# Reading an antibody interface with a DUF2188 protein

The target is a DUF2188 domain-containing protein from Actinokineospora, possibly one domain of it: MFEPILANYTRDGDDWKVEVTGGDEVLTATAPGLIAARDQADQLAERIAPGDQPRTVVHTLDGDALGFTTAYLTARLATPPPGPPPATDEATTA

The starting binder is an antibody Fv: VH: EVQLQQSGAELVKPGASVKLSCTSSGFTFPNDFIQWVKQRPEEGLEWIGRIHVILKQTKYDPKFQGKATITVDTSSNTAYLQLNSLTSEDTALYYCTRLEFDDLSPFSYWGQGTLVTVSA VL: DIQMTQSPASLSASVGETVTITCRASGNIGFFLSWFQQKQGKSPQLLVYSASNLADGVPSRFSGSGSGTQYSLKINSLQPEDFGTYYCQHLSRTPFTFGGGTKLEIK

Predicted structure:
């Protein structure tokens, strides 16, 4: 029997609000973007279940898990990391 | 390795209901879905709906709203498709398929299909 | 709801030829498009995900491309095992509709 932590996201004007629920606890945060909102949700999940490894966090957007996955992946692909390779050549001899 | 084993063929009368099963080798990802797909003989694939295995939330194609009910029993790693008020249009091969999302890479696994024949 | 229009519905080709199958979405689905192969009497199998990424074990003669509303599956140098029916499916938002399929037959 497992008890997943639930992180639910809603749009709040130009911001994102996340509500993280685990057991009897409910914690909230806001962030300017969905990537940042998930970072906040991870921190709130750690507060609810510190040292629990691994913990299961299910993310939903307006209660929709696939909706969150779609939105999050879209945001990750639209916001490429500053991906400069290391300055040295790629001959990272193995 | 993920495997999906579906229940055997069904021969049913119009107006009856049938419940098909699909047993998975285990649910391992927090973002894990079981989907059902219909394929009439010599026809293409129709998405019926899906269930999130942890949240047990469902979504259906509007064409199957009221026709189909998808459920899951996580203790037995089994998903079910119930079809109601059967007609000859429901005669088809029904697949379960498991969709897992691992980061950006969806994985898709398919059962062998269950033939449902609706015959007066 | 998003509808997938797949063309052609059927295609005859010889071993060694190159063929292209297309899907058009009625609305923007970004990169959330998959291609499946179904051989007669078998379950569909994933070929391409996220529009252009090959699933594990899929030969490099297959390639997917496209974004937005237009997508293509290209099969270079057809082999005897490539004959069957191909479907696209979007995963952008429910319902996750399939294209109508393309039956690829040996000439």
């Amino acid at each position: 029997m497992f008890e997943p932590i639930l992180a639910n996201y809603t749009r709040d004007g130009d911001d994102w609000k996340v509500e993280v629920t685990g057991g009897d606890e409910v914690l909230t945060a806001t962030a300017p973007g969905l990537i940042a909102a998930r970072d906040q949700a991870d921190q709130l999940a750690e507060r609810i279940a510190p040292g629990d490894q691994p913990r299961t966090v299910v993310h939903t957007l307006d209660g929709d898990a696939l909706g969150f996955t779609t939105a999050y992946l879209t945001a990750r692909l639209a916001t490429p990391p500053p991906g400069p390779p290391p300055a040295t050549d790629e001959a990272t001899t193995a | 390795e993920v495997q999906l084993q579906q229940s055997g063929a069904e021969l049913v009368k119009p107006g009856a209901s049938v419940k098909l099963s699909c047993t998975s080798s285990g649910f391992t990802f927090p973002n894990d879905f079981i989907q059902w797909v219909k394929q009439r003989p010599e026809e293409g694939l129709e998405w019926i709906g899906r269930i999130h295995v942890i949240l047990k939330q469902t979504k259906y194609d509007p064409k199957f709203q009221g026709k189909a009910t998808i459920t899951v029993d996580t203790s037995s790693n089994t998903a079910y498709l119930q079809l109601n008020s059967l007609t000859s249009e429901d005669t088809a091969l029904y697949y379960c398929t498991r969709l897992e999302f691992d980061d950006l890479s969806p994985f898709s696994y398919w059962g062998q299909g269950t033939l449902v024949t609706v015959s007066a | 709801d998003i509808q997938m229009t797949q063309s052609p519905a059927s295609l005859s080709a010889s071993v060694g030829e190159t063929v292209t199958i297309t899907c058009r979405a009625s609305g923007n689905i970004g990169f959330f498009l998959s291609w499946f192969q179904q051989k007669q009497g078998k379950s569909p199998q994933l070929l391409v995900y996220s529009a252009s990424n090959l699933a594990d074990g899929v030969p490099s003669r297959f390639s997917g491309s496209g974004s937005g509303t237009q997508y293509s599956l290209k099969i270079n140098s057809l082999q005897p095992e490539d004959f069957g029916t191909y479907y696209c499916q979007h995963l952008s938002r429910t319902p996750f509709t399939f294209g109508g399929g393309t039956k690829l037959e040996i000439k």

Binder residues carry H: (heavy chain) or L: (light chain), and target residues have no prefix. Numbering is sequential along each chain and follows no antibody scheme.

The site combines a helix face, running from Ala65 to Leu77, with a strand around Val58 and the loop residues Pro4, Gly63 and Asp64. All structures and outcomes here are computed predictions, untested by experiment. Each design is compared with the baseline, the best design so far.

## Design 1

Would you expect H:leucine 55 to phenylalanine to help the binder engage the target? No, it is predicted to hinder engagement. H:Leu55 rests against the target's Val58, whereas the variant cannot be placed reliably. A rigid ring may fit this spot less well, and leucine stays.

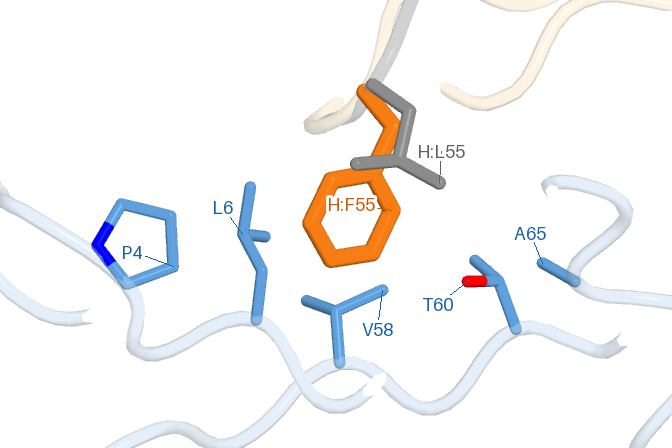
H:leucine 55 to phenylalanine is overlaid on the baseline pose near Val58 and Thr60, with the old side chain gray, the new orange and target residues blue. Only one of the repeated predictions is pictured each time, with dashes for its possible hydrogen bonds; the text counts only contacts that most of the models share.

## Design 2

Is H:proline 30 to isoleucine, with L:phenylalanine 96 to leucine, harmful or helpful? Helpful, the prediction says. H:Pro30 grazes Thr56 through Val58, while isoleucine grazes only Thr56, and L:Leu96 loosens the ring's contact with Leu66.

Elsewhere, H:His52 gains Val58, H:Ile54 gains Thr56, and H:Phe101 trades Leu66 for Leu73. The benefit may be indirect, and neither edit can claim it alone. Both enter the baseline.

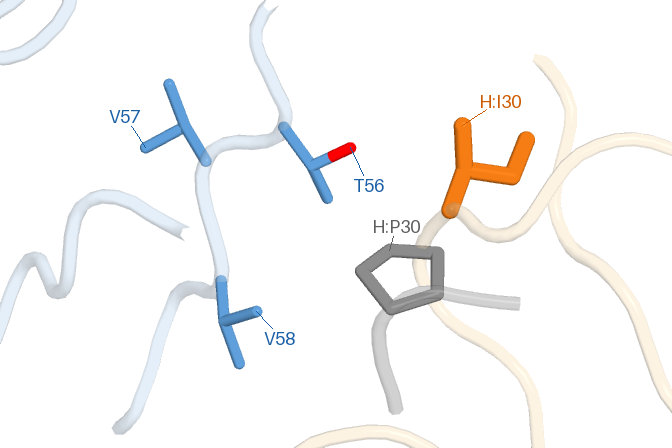
H:proline 30 to isoleucine appears beside Thr56, Val57 and Val58.

## Design 3

Does L:leucine 91 to tyrosine, with L:arginine 93 to glutamine, do anything to binding? Not really, it is predicted to be neutral. Before and after, both positions only brush Leu66, with L:91 also skimming Thr70, which may explain the tolerance. The pose shifts and H:Phe101 loses Leu73. Neither edit is kept.

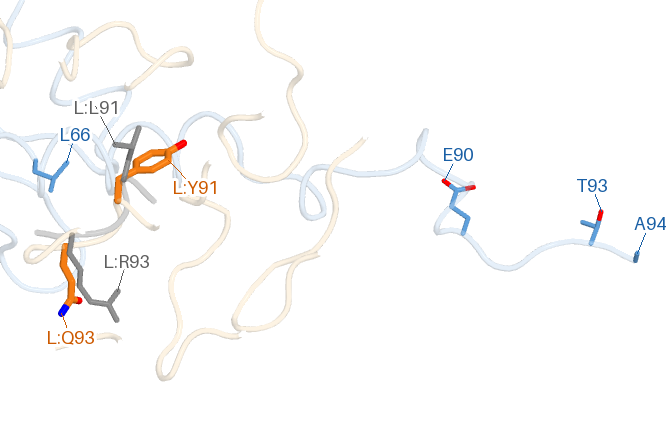
L:leucine 91 to tyrosine and L:arginine 93 to glutamine appear with the target's Leu66, Glu90, Thr93 and Ala94.

## Design 4

Does L:threonine 94 to serine make the binder bind better? Yes, predicted binding goes up. Either side chain scarcely reaches Leu66. However, H:Arg50 regains a salt bridge to Asp64 seen in the starting design, while H:Ile54 loses Thr56, H:Phe101 loses Leu73 and H:Leu104 loses Arg76. These mixed changes offer no clear explanation. Serine joins the baseline.

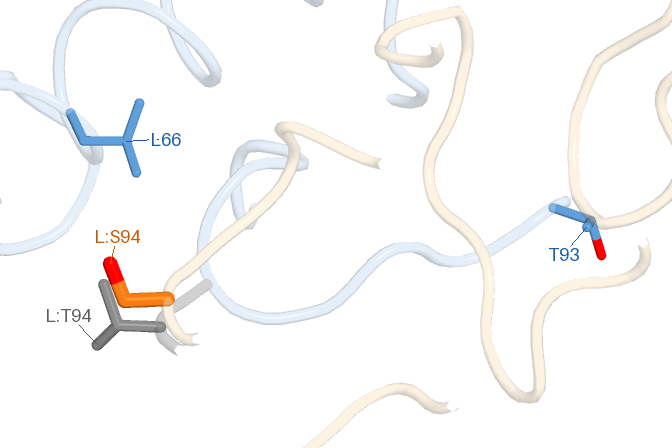
L:threonine 94 to serine is shown with the target's Leu66 and Thr93.

## Design 5

What happens to binding with H:phenylalanine 101 to leucine? It is expected to go up. The ring lies against Leu66 and Thr69, whereas leucine hydrogen-bonds to Thr69 through its own backbone. Less bulk may let the loop settle against the helix. The edit is kept, although H:Phe33 loses Ala65 and the H:Arg50 salt bridge disappears.

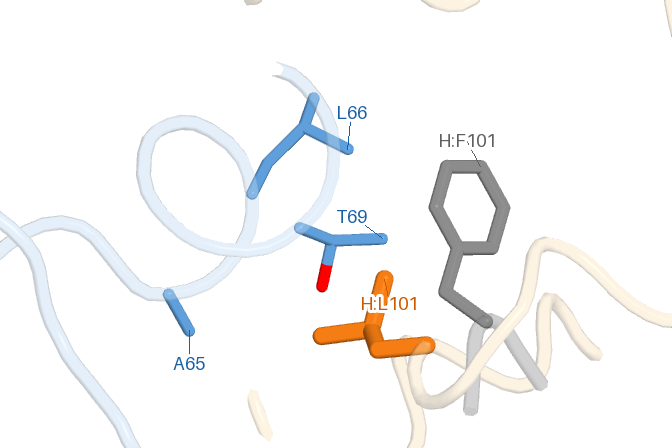
H:phenylalanine 101 to leucine appears beside Ala65, Leu66 and Thr69.

## Design 6

Is binding preserved, improved or reduced following H:leucine 101 to phenylalanine and L:phenylalanine 32 to tyrosine? Greatly reduced, by prediction. H:Phe101 exchanges the backbone hydrogen bond for packing against Thr69, Tyr72 and Leu73, while L:Tyr32 keeps Thr70 but loses Leu73.

In the shifted pose, H:Leu104 also leaves Leu73, and L:Phe31 leaves Leu73 and Leu77. New heavy-chain contacts with His59 and Ala65 apparently cannot replace that hydrophobic cover. Both edits are dropped.

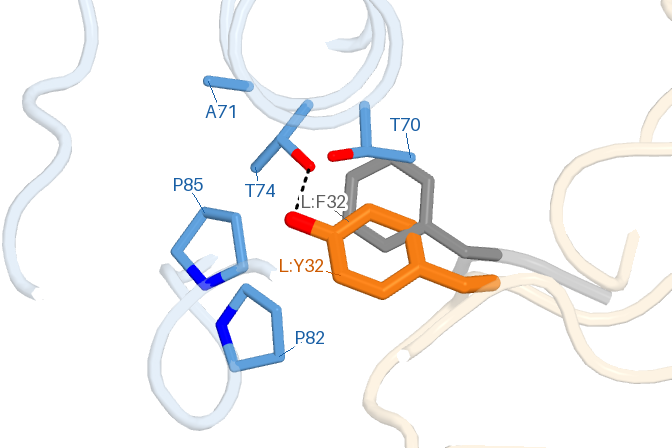
L:phenylalanine 32 to tyrosine appears near Thr70, Ala71 and Thr74, with the baseline overlaid on the new pose.

## Design 7

Would you expect H:leucine 55 to arginine, with H:aspartate 103 to tyrosine, to help? No, the pair is predicted to hinder engagement severely. In the baseline, H:Leu55 meets Val58 and H:Asp103 skims Leu73, but the variant has no dependable pose. Putting a charge beside nonpolar Val58 is a plausible cost, though tyrosine may contribute. The baseline stands.

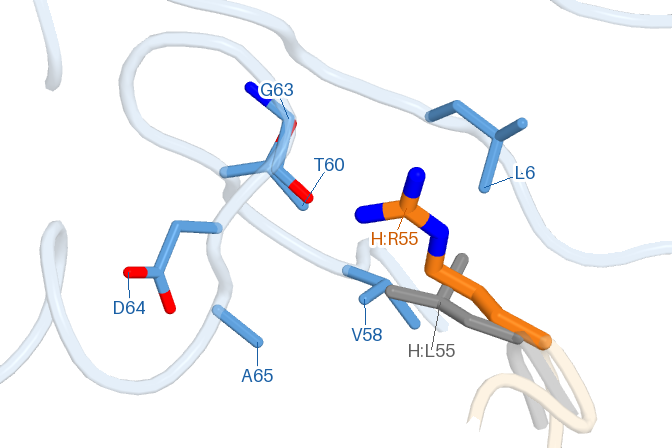
H:leucine 55 to arginine is overlaid on the baseline pose near Val58, Thr60 and Asp64.

## Design 8

Is H:aspartate 103 to serine harmful or helpful? Neither, according to the prediction. The pose shifts, but both residues make only glancing contact with Leu73, suggesting that the negative charge matters little here. Aspartate stays.

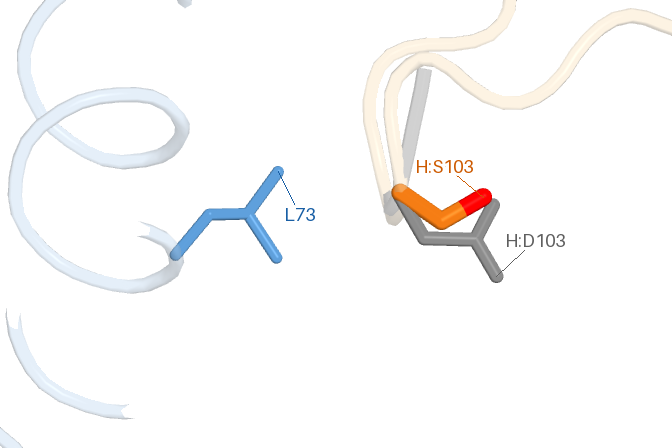
H:aspartate 103 to serine appears near Leu73, with the baseline overlaid on the new pose.

## Design 9

Does H:isoleucine 30 to lysine, with L:phenylalanine 32 to alanine, affect binding at all? Yes, it weakens predicted binding. Isoleucine sits against Thr56, which lysine only brushes. L:Phe32 covers Thr70 and Leu73, while alanine hardly reaches Thr70, and neighboring L:Phe31 loses Leu73 too. The lost packing seems to outweigh new Val58 contacts from H:Asn31 and H:His52. Neither edit is kept.

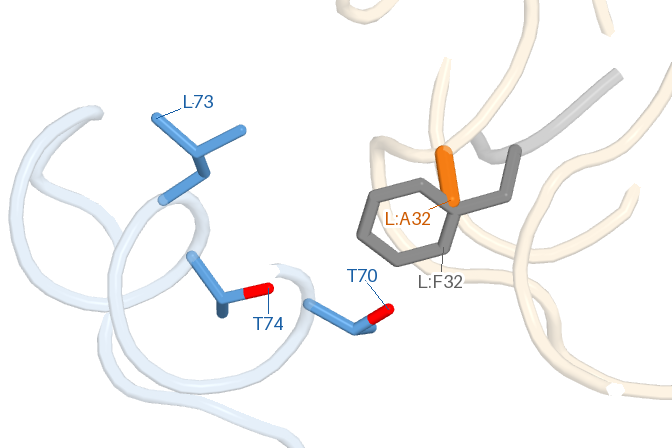
L:phenylalanine 32 to alanine is shown with Thr70, Leu73 and Thr74.

## Design 10

Do H:isoleucine 54 to leucine and H:leucine 101 to tyrosine make for better binding? No, computed binding is worse. H:Leu54 keeps Val58 and exchanges Pro4 for Phe2 and Thr56. H:Tyr101 retains the backbone bond to Thr69, meets Ala65 and hydrogen-bonds to the His59 backbone.

Other contacts appear too, including the H:Arg50 salt bridge, so the contacts do not explain the decline. The baseline is unchanged.

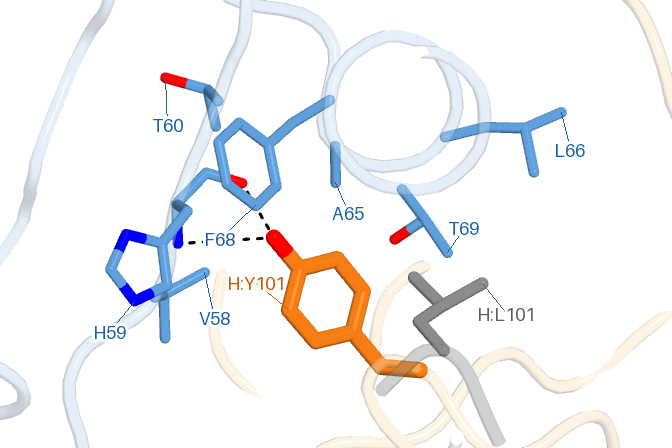
H:leucine 101 to tyrosine appears among target residues including His59, Ala65 and Thr69.

## Design 11

What happens with H:isoleucine 30 to valine and H:leucine 101 to alanine? Binding is expected to rise. Valine preserves the packing against Thr56, and alanine preserves the backbone bond to Thr69, which needs no long side chain. H:Phe33 gains Ala65 and H:His52 gains Val58, perhaps because the smaller pair lets neighbors approach. Both edits enter the baseline.

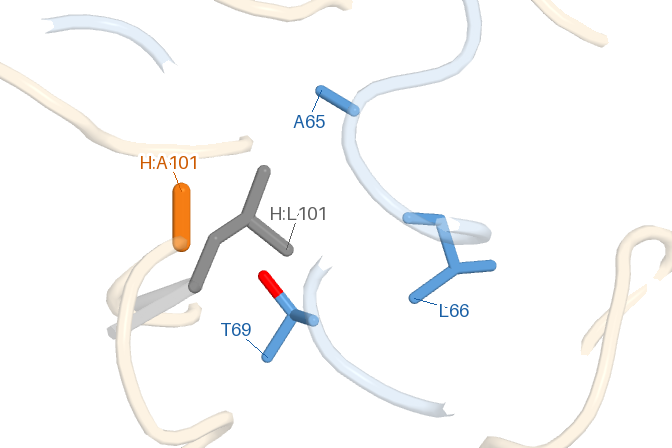
H:leucine 101 to alanine is shown beside Ala65, Leu66 and Thr69.

## Design 12

Is binding preserved, improved or reduced after H:valine 30 to serine and L:leucine 91 to aspartate? Predicted binding is reduced. Serine loosens valine's hold on Thr56, while aspartate, like leucine, merely grazes Leu66 and Thr70. Although H:Arg50 gains Leu66, lost strand packing or a poorly accommodated charge could be responsible. Both edits are dropped.

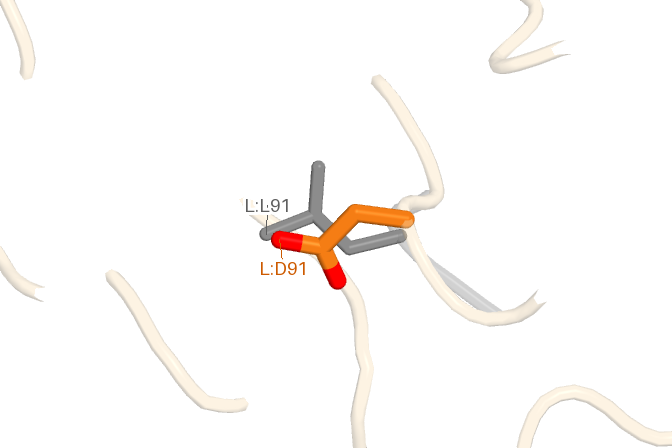
L:leucine 91 to aspartate is shown with no target residue near enough to draw.

## Design 13

Would you expect H:leucine 104 to lysine to aid engagement? No, it is predicted to hinder it greatly. Leucine nestles against Leu66 and Thr69, whereas lysine just reaches Leu77 in a different pose. This part of the helix probably favors a nonpolar partner, since burying a charge is costly. Leucine stays.

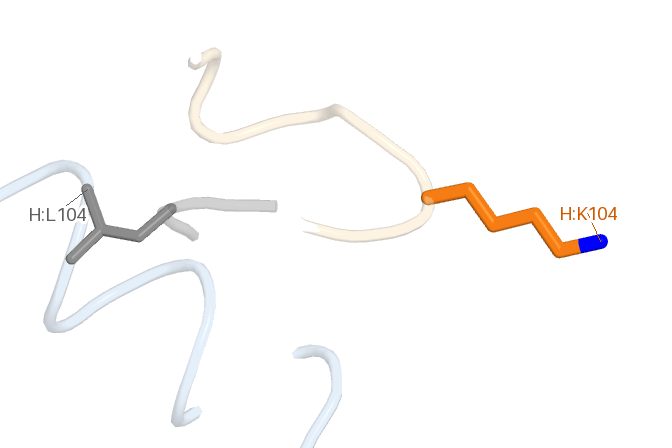
H:leucine 104 to lysine appears with the baseline overlaid on the new pose and no target residue within drawing range.

## Design 14

Is L:phenylalanine 32 to leucine harmful or helpful? Harmful, as modelled. Leucine still contacts Thr70 and Leu73, but L:Phe31 loses Leu73, suggesting that the ring at L:32 helps position its neighbor. Heavy-chain gains at Val57, Ala65 and Leu66 apparently do not compensate. Phenylalanine is retained.

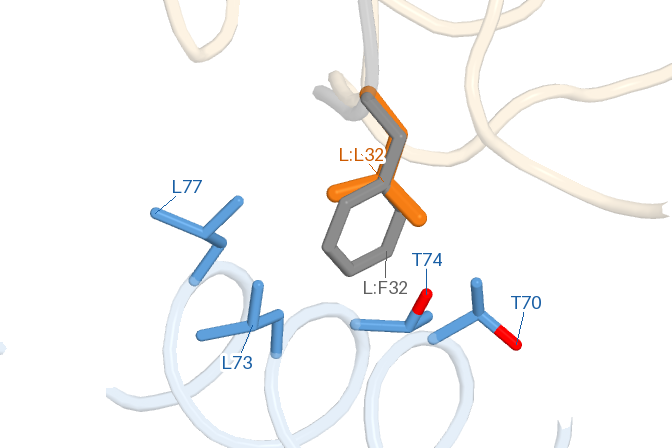
L:phenylalanine 32 to leucine appears near Thr70, Leu73 and Leu77, with the baseline overlaid on the new pose.

## Design 15

Does H:phenylalanine 33 to methionine, with H:histidine 52 to isoleucine, do anything to binding? Yes, it sharply weakens predicted binding. The baseline's H:Phe33 covers Ala65 and Leu66, and H:His52 meets Val58. The variant yields no trustworthy pose. Flat rings may suit this meeting of helix and strand, but the two effects cannot be separated. Both rings stay.

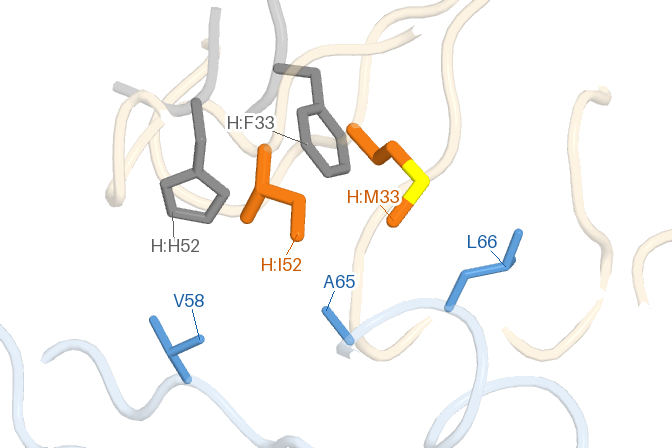
H:phenylalanine 33 to methionine and H:histidine 52 to isoleucine appear with Val58, Ala65 and Leu66.

## Design 16

Does L:leucine 96 to phenylalanine improve binding? No, predicted binding stays about the same. The restored ring turns a faint contact with Leu66 into fuller packing without evident benefit, so the baseline keeps leucine.

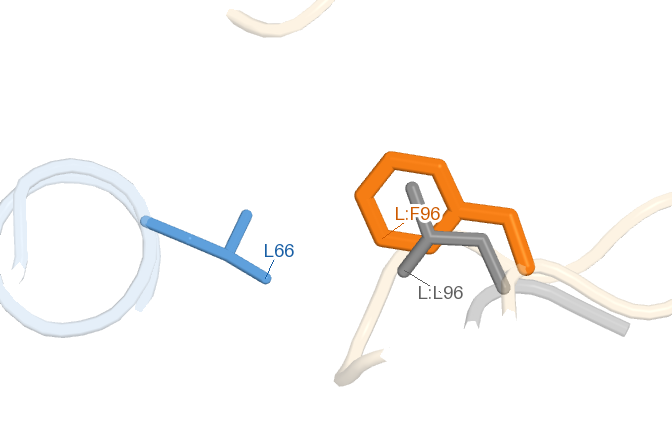
L:leucine 96 to phenylalanine is shown beside Leu66.

## What this target wants

Design 11 is the best overall, predicted to bind far better than the start: VH: EVQLQQSGAELVKPGASVKLSCTSSGFTFVNDFIQWVKQRPEEGLEWIGRIHVILKQTKYDPKFQGKATITVDTSSNTAYLQLNSLTSEDTALYYCTRLEADDLSPFSYWGQGTLVTVSA VL: DIQMTQSPASLSASVGETVTITCRASGNIGFFLSWFQQKQGKSPQLLVYSASNLADGVPSRFSGSGSGTQYSLKINSLQPEDFGTYYCQHLSRSPLTFGGGTKLEIK

It carries H:proline 30 to valine, H:phenylalanine 101 to alanine, L:threonine 94 to serine and L:phenylalanine 96 to leucine.

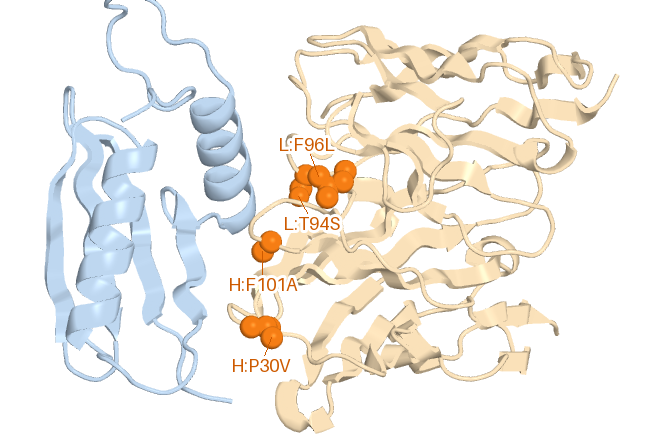
The final complex shows the target in pale blue and the binder in pale orange, with side chains that differ from the start as orange spheres.

The predictions favor hydrophobic cover along the helix. H:Phe33 lies on Ala65 and Leu66, H:Leu104 on Leu66 and Thr69, and the aromatic pair L:Phe31 and L:Phe32 around Leu73. On the strand, they favor moderately sized side chains: H:Val30 at Thr56, and H:His52, H:Ile54 and H:Leu55 around Val58.

Hydrogen bonds join H:Gln57 to the Gly63 backbone and the H:Ala101 backbone to Thr69. A nonaromatic residue is favored at H:101, as is serine over threonine at L:94, while L:96 accepts leucine or phenylalanine.

The predictions argue against lysine at H:104, phenylalanine at H:55 and shrinking L:Phe32. Paired edits also caution, less directly, against polar residues at H:30, arginine at H:55, and replacing H:Phe33 and H:His52 together.